# A minibinder for molybdopterin converting factor from Bacteroidota

Target sequence: MSNLIHIKAFGMIAEKMGKVSLELENPGSTAALKNELFAQFPVLKSMKFSLAVNKKLVMEDSELAPGVEVALLPPFSGG

Starting binder: GEGGLSEEELRALRVLKEYFEIFLEVIDEETALENARVLARMIRSRRGRAKFRRAVAVLFGVPDREISEEEFVRLFRRKYRAHVRARQ

Predicted structure:
Amino acid sequence: MSNLIHIKAFGMIAEKMGKVSLELENPGSTAALKNELFAQFPVLKSMKFSLAVNKKLVMEDSELAPGVEVALLPPFSGG
Amino acid sequence: GEGGLSEEELRALRVLKEYFEIFLEVIDEETALENARVLARMIRSRRGRAKFRRAVAVLFGVPDREISEEEFVRLFRRKYRAHVRARQ
Repeated sequence: MSNLIHIKAFGMIAEKMGKVSLELENPGSTAALKNELFAQFPVLKSMKFSLAVNKKLVMEDSELAPGVEVALLPPFSGG
Repeated sequence: GEGGLSEEELRALRVLKEYFEIFLEVIDEETALENARVLARMIRSRRGRAKFRRAVAVLFGVPDREISEEEFVRLFRRKYRAHVRARQ
């Protein structure tokens, strides 16, 4: 039984991470996911990227089901 | 559009296209429209709106002007439905 989630990074996010995709053990929530991403890619701490879970934009902390795809989308603020 | 975009406007257009890459592939139209509404609200910040106005006009192929959240969603819906038809 897989407890992985699939991360896809877009635009400047992918550039700063140095990769366009990765798989992670499901951290359980979008807040926990951000913390894991900040630990692995500290440069993301200064970016206000958006998350889309299974192609739906999420604006608040939410639970992550196993196997979801999470898109990291470029920020609108700051250049 | 003619007249060329500044480098800032080109970056804004690229960001919009990256969001649309995901939004246009959403199967459920209501979910796709809600995504577009959220995006329209994100653009309406004073700083974001100034950078994005012309990019939005180019993205939708309409004259350069401020557009309301509701008009943004209507224009997105038109684009979404054309995209869905093209999948067939």

None of these binders was made or tested; every structure and binding effect is a prediction.

## The edge along target Lys55 and Leu57

Per the model, p.Phe23Leu + p.Val26Ile probably lowered affinity sharply from the starting design, the first reference. Binder Phe23, in helix 1, had rested on target Leu57, and the loop residue Val26 on target Lys55. The mutant had no reliable bound pose, so neither change could be blamed individually.

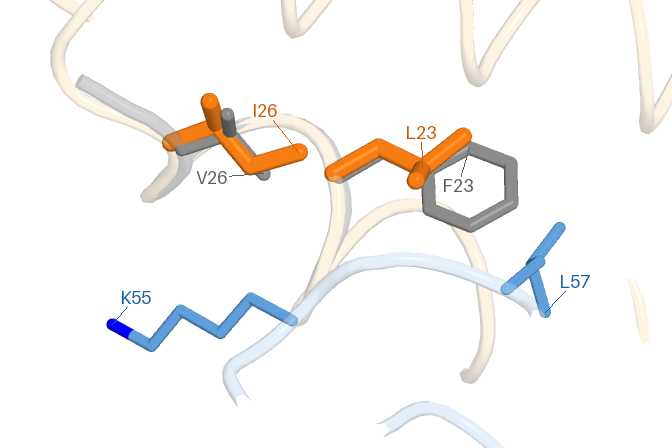
p.Phe23Leu + p.Val26Ile by target Lys55 and Leu57, with old side chains gray, new ones orange and target residues blue. These views use one predicted model apiece and draw its polar contacts as dashes; some don't hold up in repeat predictions, and the text doesn't count them.

The p.Glu25Trp + p.Thr31Tyr mutant's computed affinity was far below the reference's. Binder Glu25 had lain against target Lys55, and Thr31, in helix 2, against target Lys56. No convincing complex emerged; perhaps bulky rings suited this charged edge less than small or acidic side chains did.

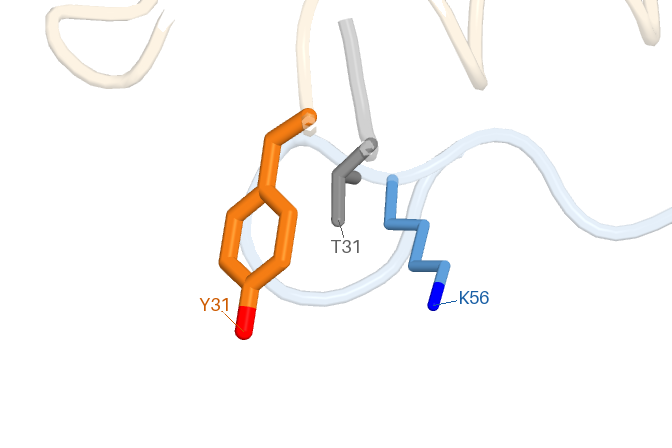
p.Thr31Tyr beside target Lys56.

Swapping in p.Ile22Val + p.Val38Ile gave a stronger predicted binder, which became the reference. The smaller Val22 still met target Phe10, Lys55 and Leu73, the larger Ile38 still met target Leu57 and Met59, and binder Glu18 now reached target Pro74. Redistributing hydrophobic bulk between the helices may have improved the fit.

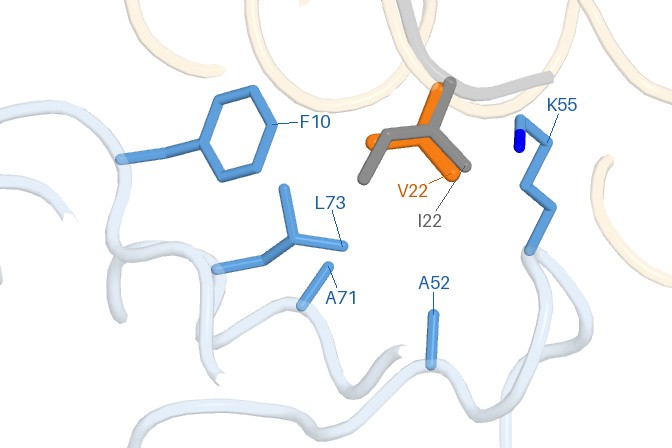
p.Ile22Val among target Phe10, Ala52, Lys55, Ala71 and Leu73.

## The patches at target Phe76 and Phe10

Against this baseline, p.Val26Glu + p.Met42Phe greatly reduced modelled affinity. Despite its complementary charge, Glu26 only grazed target Asn54 and Lys55, giving up valine's packing. In helix 2, Phe42 touched target Met59 and Phe76 as methionine had, though a rigid ring may have fitted less well than a flexible chain.

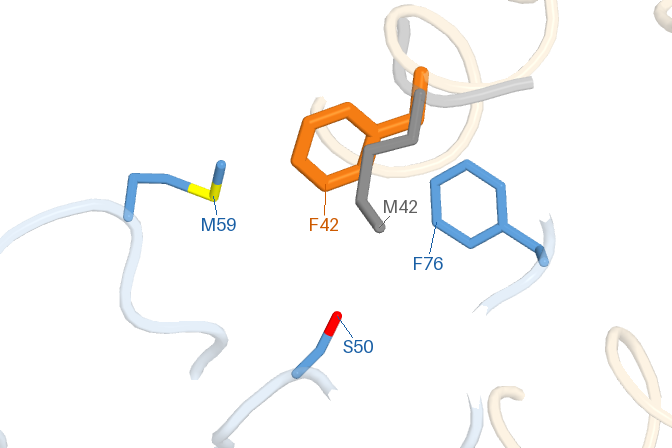
p.Met42Phe near target Ser50, Met59 and Phe76.

According to the model, p.Arg46Ser + p.Phe52Leu probably boosted affinity, and both changes were carried forward. In the binder, loop residue Arg46 had lacked a steady partner, whereas Ser46 brushed target Phe76; Leu52, in helix 3, kept phenylalanine's contact with that ring. Binder Glu18 moved from target Pro74 to Phe10. Smaller neighbours may have accommodated Phe76 more comfortably.

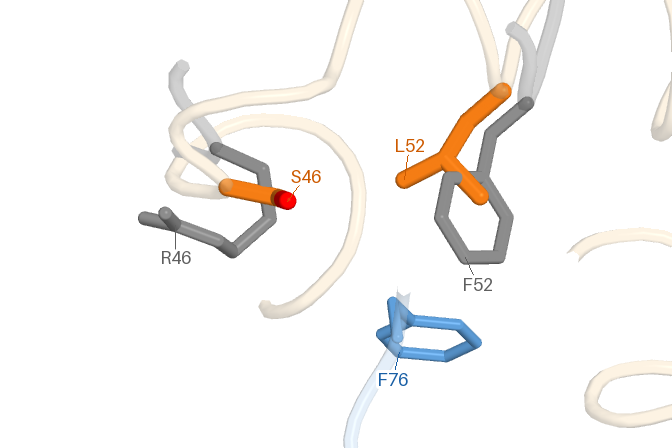
p.Arg46Ser + p.Phe52Leu around target Phe76.

The p.Glu8Gly + p.Glu18Asp mutant seemed, in prediction, to bind about as well as the reference, which stayed. Binder position 8 made no lasting target contact either way. The shorter Asp18 retained target Phe10 and added Pro74, suggesting that glutamate's length was dispensable.

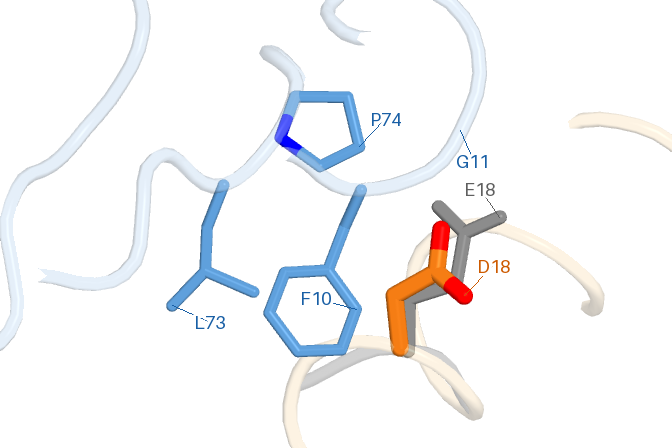
p.Glu18Asp near target Phe10, Gly11, Leu73 and Pro74.

Introducing p.Val26Trp + p.Thr31Glu + p.Met42Tyr + p.Ile43Leu left a much weaker predicted binder. Trp26 spread beyond target Lys55 onto Phe10, Ala52 and Ala71, Glu31 traded target Lys56 for Lys55, and Tyr42 added target Met59 to Phe76. However, Leu43 lost isoleucine's hold on Phe76, the pose shifted, and binder Tyr19 lost its hydrogen bond to target Ser50. The added bulk may have displaced the binder.

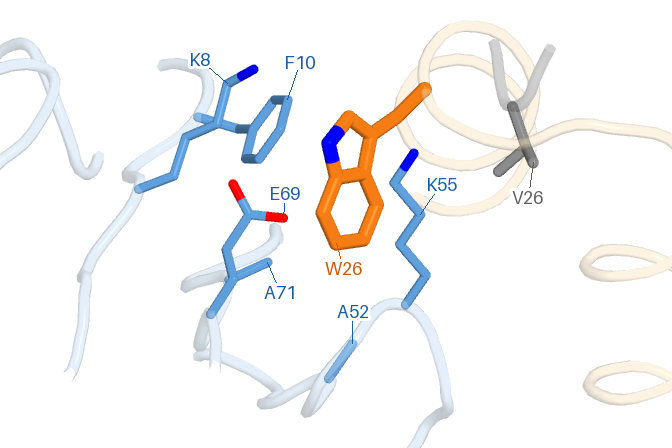
p.Val26Trp near target Phe10, Ala52, Lys55 and Ala71, with the old binder laid onto the new pose.

Relative to the reference, p.Glu18Asp + p.Ile27Glu kept computed affinity near baseline and was not adopted. Asp18 leaned on target Phe10 as glutamate had, while binder loop position 27 never engaged the target steadily, which plausibly explained why a new charge was tolerated.

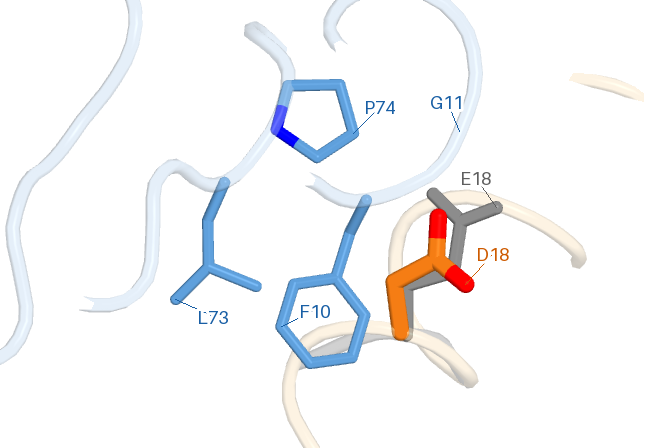
p.Glu18Asp beside target Phe10, Gly11, Leu73 and Pro74.

The model indicated that p.Glu21Gln + p.Glu25Ile probably lowered affinity. In helix 1, Gln21 only skimmed target Phe10, where glutamate had packed. Ile25 still met target Lys55, but without a carboxylate to complement its positive charge. Either loss could have mattered.

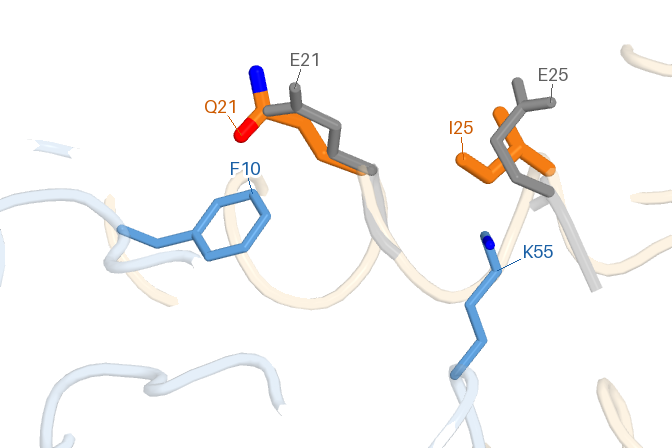
p.Glu21Gln + p.Glu25Ile facing target Phe10 and Lys55.

For p.Gly1Ser + p.Val15Ile + p.Glu18Ser + p.Val26Ala, predicted affinity was about the same, so the reference stood. Ser1, like glycine, had no steady partner. Ile15 added target Pro75 to valine's Pro74 and Phe76, and Ser18 kept target Phe10. Ala26 largely withdrew from target Lys55, while binder Val22 gained target Ala71. Close packing at position 26 therefore looked optional.

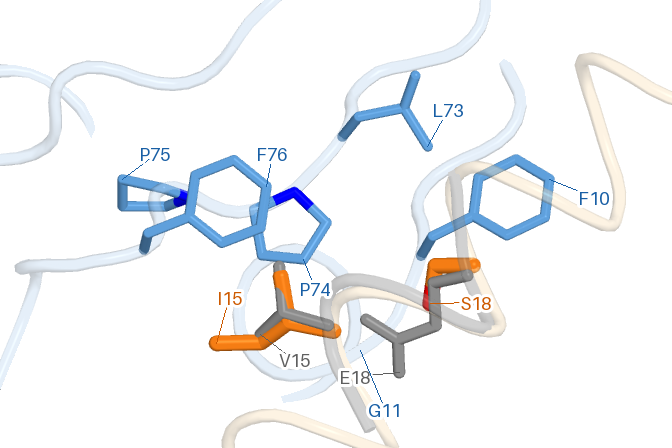
p.Val15Ile + p.Glu18Ser near target Phe10, Pro74, Pro75 and Phe76.

## The target backbone at Lys55 and Leu57

Swapping in p.Leu16Arg + p.Glu18Gln + p.Glu25Lys + p.Asn35Gly produced a far weaker binder in the model. Asn35, in helix 2, had hydrogen-bonded to the backbone of target Lys55 and Leu57, which glycine has no side chain to do. The other changes put positive charges where the binder had met target Phe76 (Leu16) and Lys55 (Glu25), and neutralised Glu18 beside target Phe10. Without a dependable pose, these possible causes remained entangled.

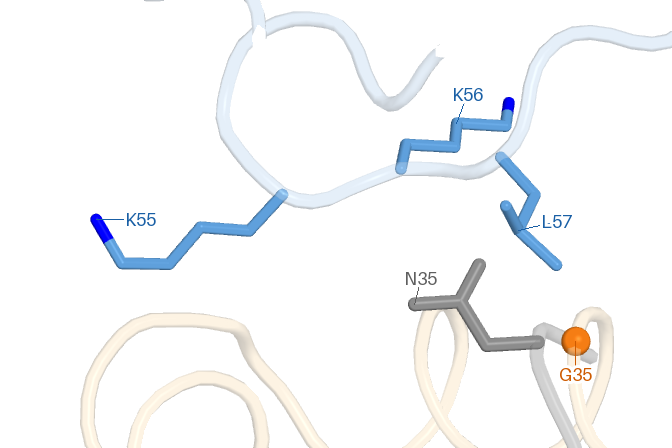
p.Asn35Gly by target Lys55, Lys56 and Leu57, with the mutant laid onto the reference's pose.

With the reference as baseline, p.Val26Gln + p.Asn35Leu cut predicted affinity steeply. No trustworthy pose remained. Gln26 replaced a compact hydrophobic neighbour of target Lys55 with a longer polar one. Leu35, though close to asparagine in size, lacked the amide that had bonded to the target backbone.

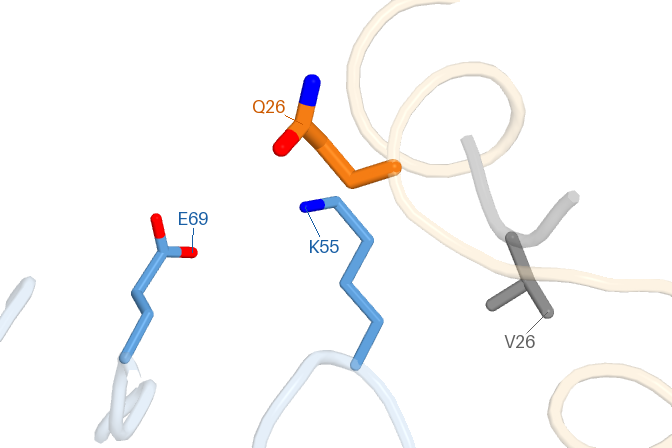
p.Val26Gln near target Lys55 and Glu69, with the mutant laid onto the reference's pose.

Per the model, p.Glu21Leu + p.Phe23Leu + p.Asn35Leu + p.Leu52Phe probably weakened binding greatly. These changes altered the binder's contacts with target Phe10 (position 21), Leu57 (23 and 35) and Phe76 (52), and the mutant could not be placed with confidence. Loss of Asn35 was again a suspect, though never tested alone.

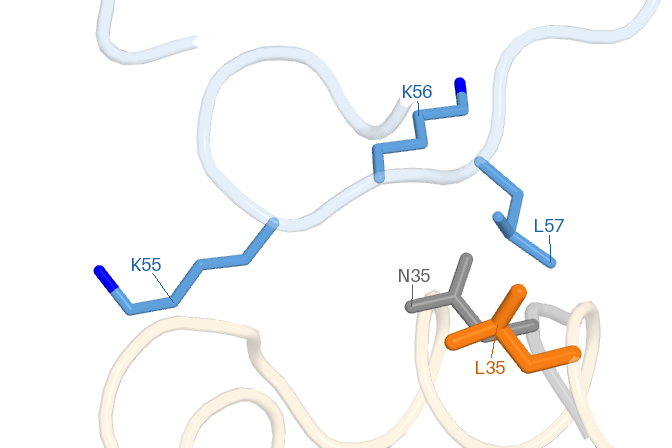
p.Asn35Leu by target Lys55, Lys56 and Leu57, with the mutant laid onto the reference's pose.

## The target-facing side of helix 1

The p.Leu16Arg + p.Glu18Pro mutant's modelled affinity was much lower than the reference's. Binder Leu16 had sat against target Phe76, and Glu18 against target Phe10; afterwards, no credible pose appeared. Arginine brought charge to a hydrophobic contact, and proline, lacking a backbone NH, may have distorted the helix.

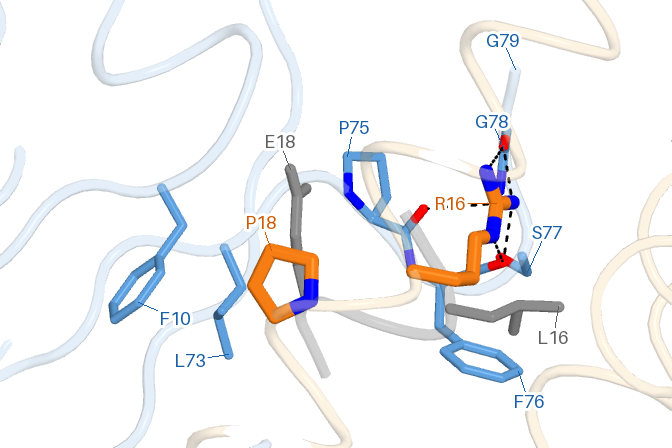
p.Leu16Arg + p.Glu18Pro near target Phe10, Leu73, Pro75 and Phe76.

Introducing p.Glu18Asp + p.Phe23Leu + p.Val26Ala + p.Gly48Ala yielded a stronger predicted binder and a new reference. Asp18 kept target Phe10 and gained a hydrogen bond to the backbone of target Gly11. Leu23 retained target Leu57, Ala26 scarcely reached target Lys55, and the loop residue Ala48 settled on target Ser77, which glycine had only brushed. Binder Val22 gained target Ala71, while Glu21 left Phe10. Asp18 and Ala26 had appeared in neutral mutants and Leu23 in much poorer ones, so the gain may have depended on Ala48 or on the combination.

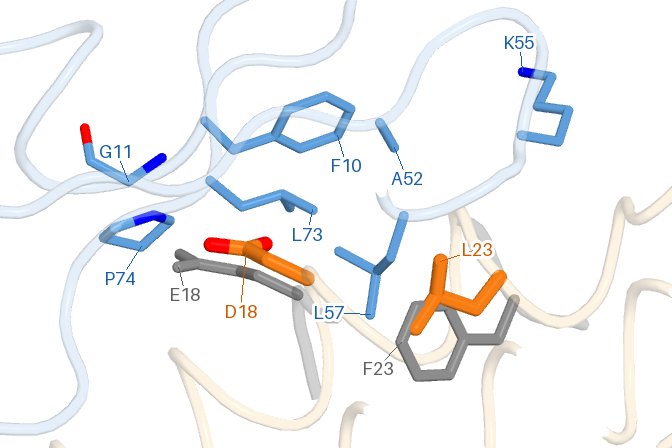
p.Glu18Asp + p.Phe23Leu near target Phe10, Gly11 and Leu57.

Compared with that baseline, p.Val15Ile + p.Asp18Ser + p.Glu25Met + p.Ala26Ile lowered computed affinity. Ile15 added target Pro75, and Met25 and Ile26 packed against target Lys55. However, Ser18 lacked the bond to target Gly11, binder Asn35 lost its bond to the Lys55 backbone, and Val22 left target Ala71. Extra packing apparently did not compensate for these losses and the missing charge at position 25.

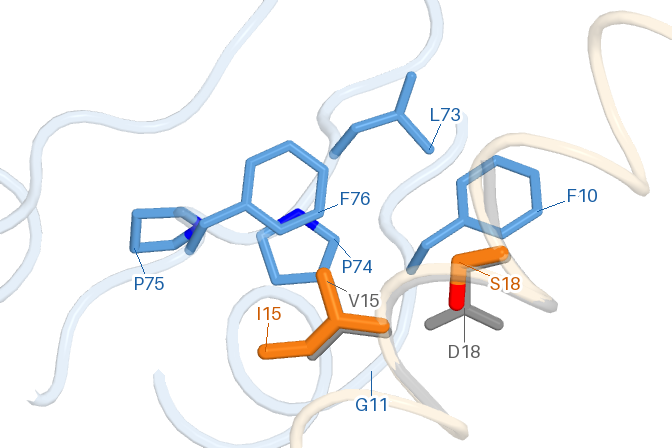
p.Val15Ile + p.Asp18Ser near target Phe10, Gly11, Pro74 and Phe76.

## The interface as a whole

The best design carried p.Glu18Asp + p.Ile22Val + p.Phe23Leu + p.Val26Ala + p.Val38Ile + p.Arg46Ser + p.Gly48Ala + p.Phe52Leu. It was predicted to bind far better than the start, with a confidently modelled interface.

Final binder: GEGGLSEEELRALRVLKDYFEVLLEAIDEETALENARILARMIRSSRARAKLRRAVAVLFGVPDREISEEEFVRLFRRKYRAHVRARQ

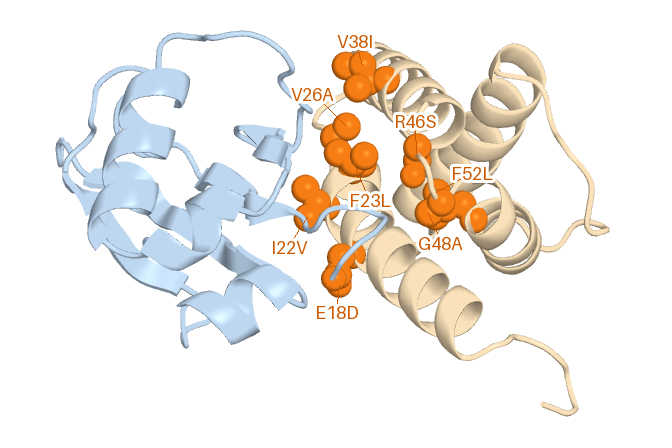
The final complex, with the target pale blue, the binder pale orange and side chains that differ from the start as orange spheres.

The predictions favored a mostly aliphatic cradle for target Phe76, formed by binder Val15, Leu16, Leu39, Met42, Ile43 and Leu52, with small Ser46 alongside and Ala48 on target Ser77. Modest hydrophobic side chains also suited binder position 22, against target Phe10 and Ala71, and positions 23 and 38, against target Leu57.

Polar groups appeared to fix the pose. Binder Tyr19, never varied, hydrogen-bonded to target Ser50 and the Pro74 backbone, Asn35 to the backbone of target Lys55 and Leu57, and Asp18 to that of target Gly11. Beside target Lys55 and Lys56, the predictions favored acidic Glu25, alanine or valine at 26, and compact Thr31.

They disfavored mutants that replaced binder Asn35 or Glu25, enlarged position 26 beyond valine, or carried a ring at 42, arginine at 16 or proline at 18. Because changes always came in groups, these were patterns rather than isolated effects.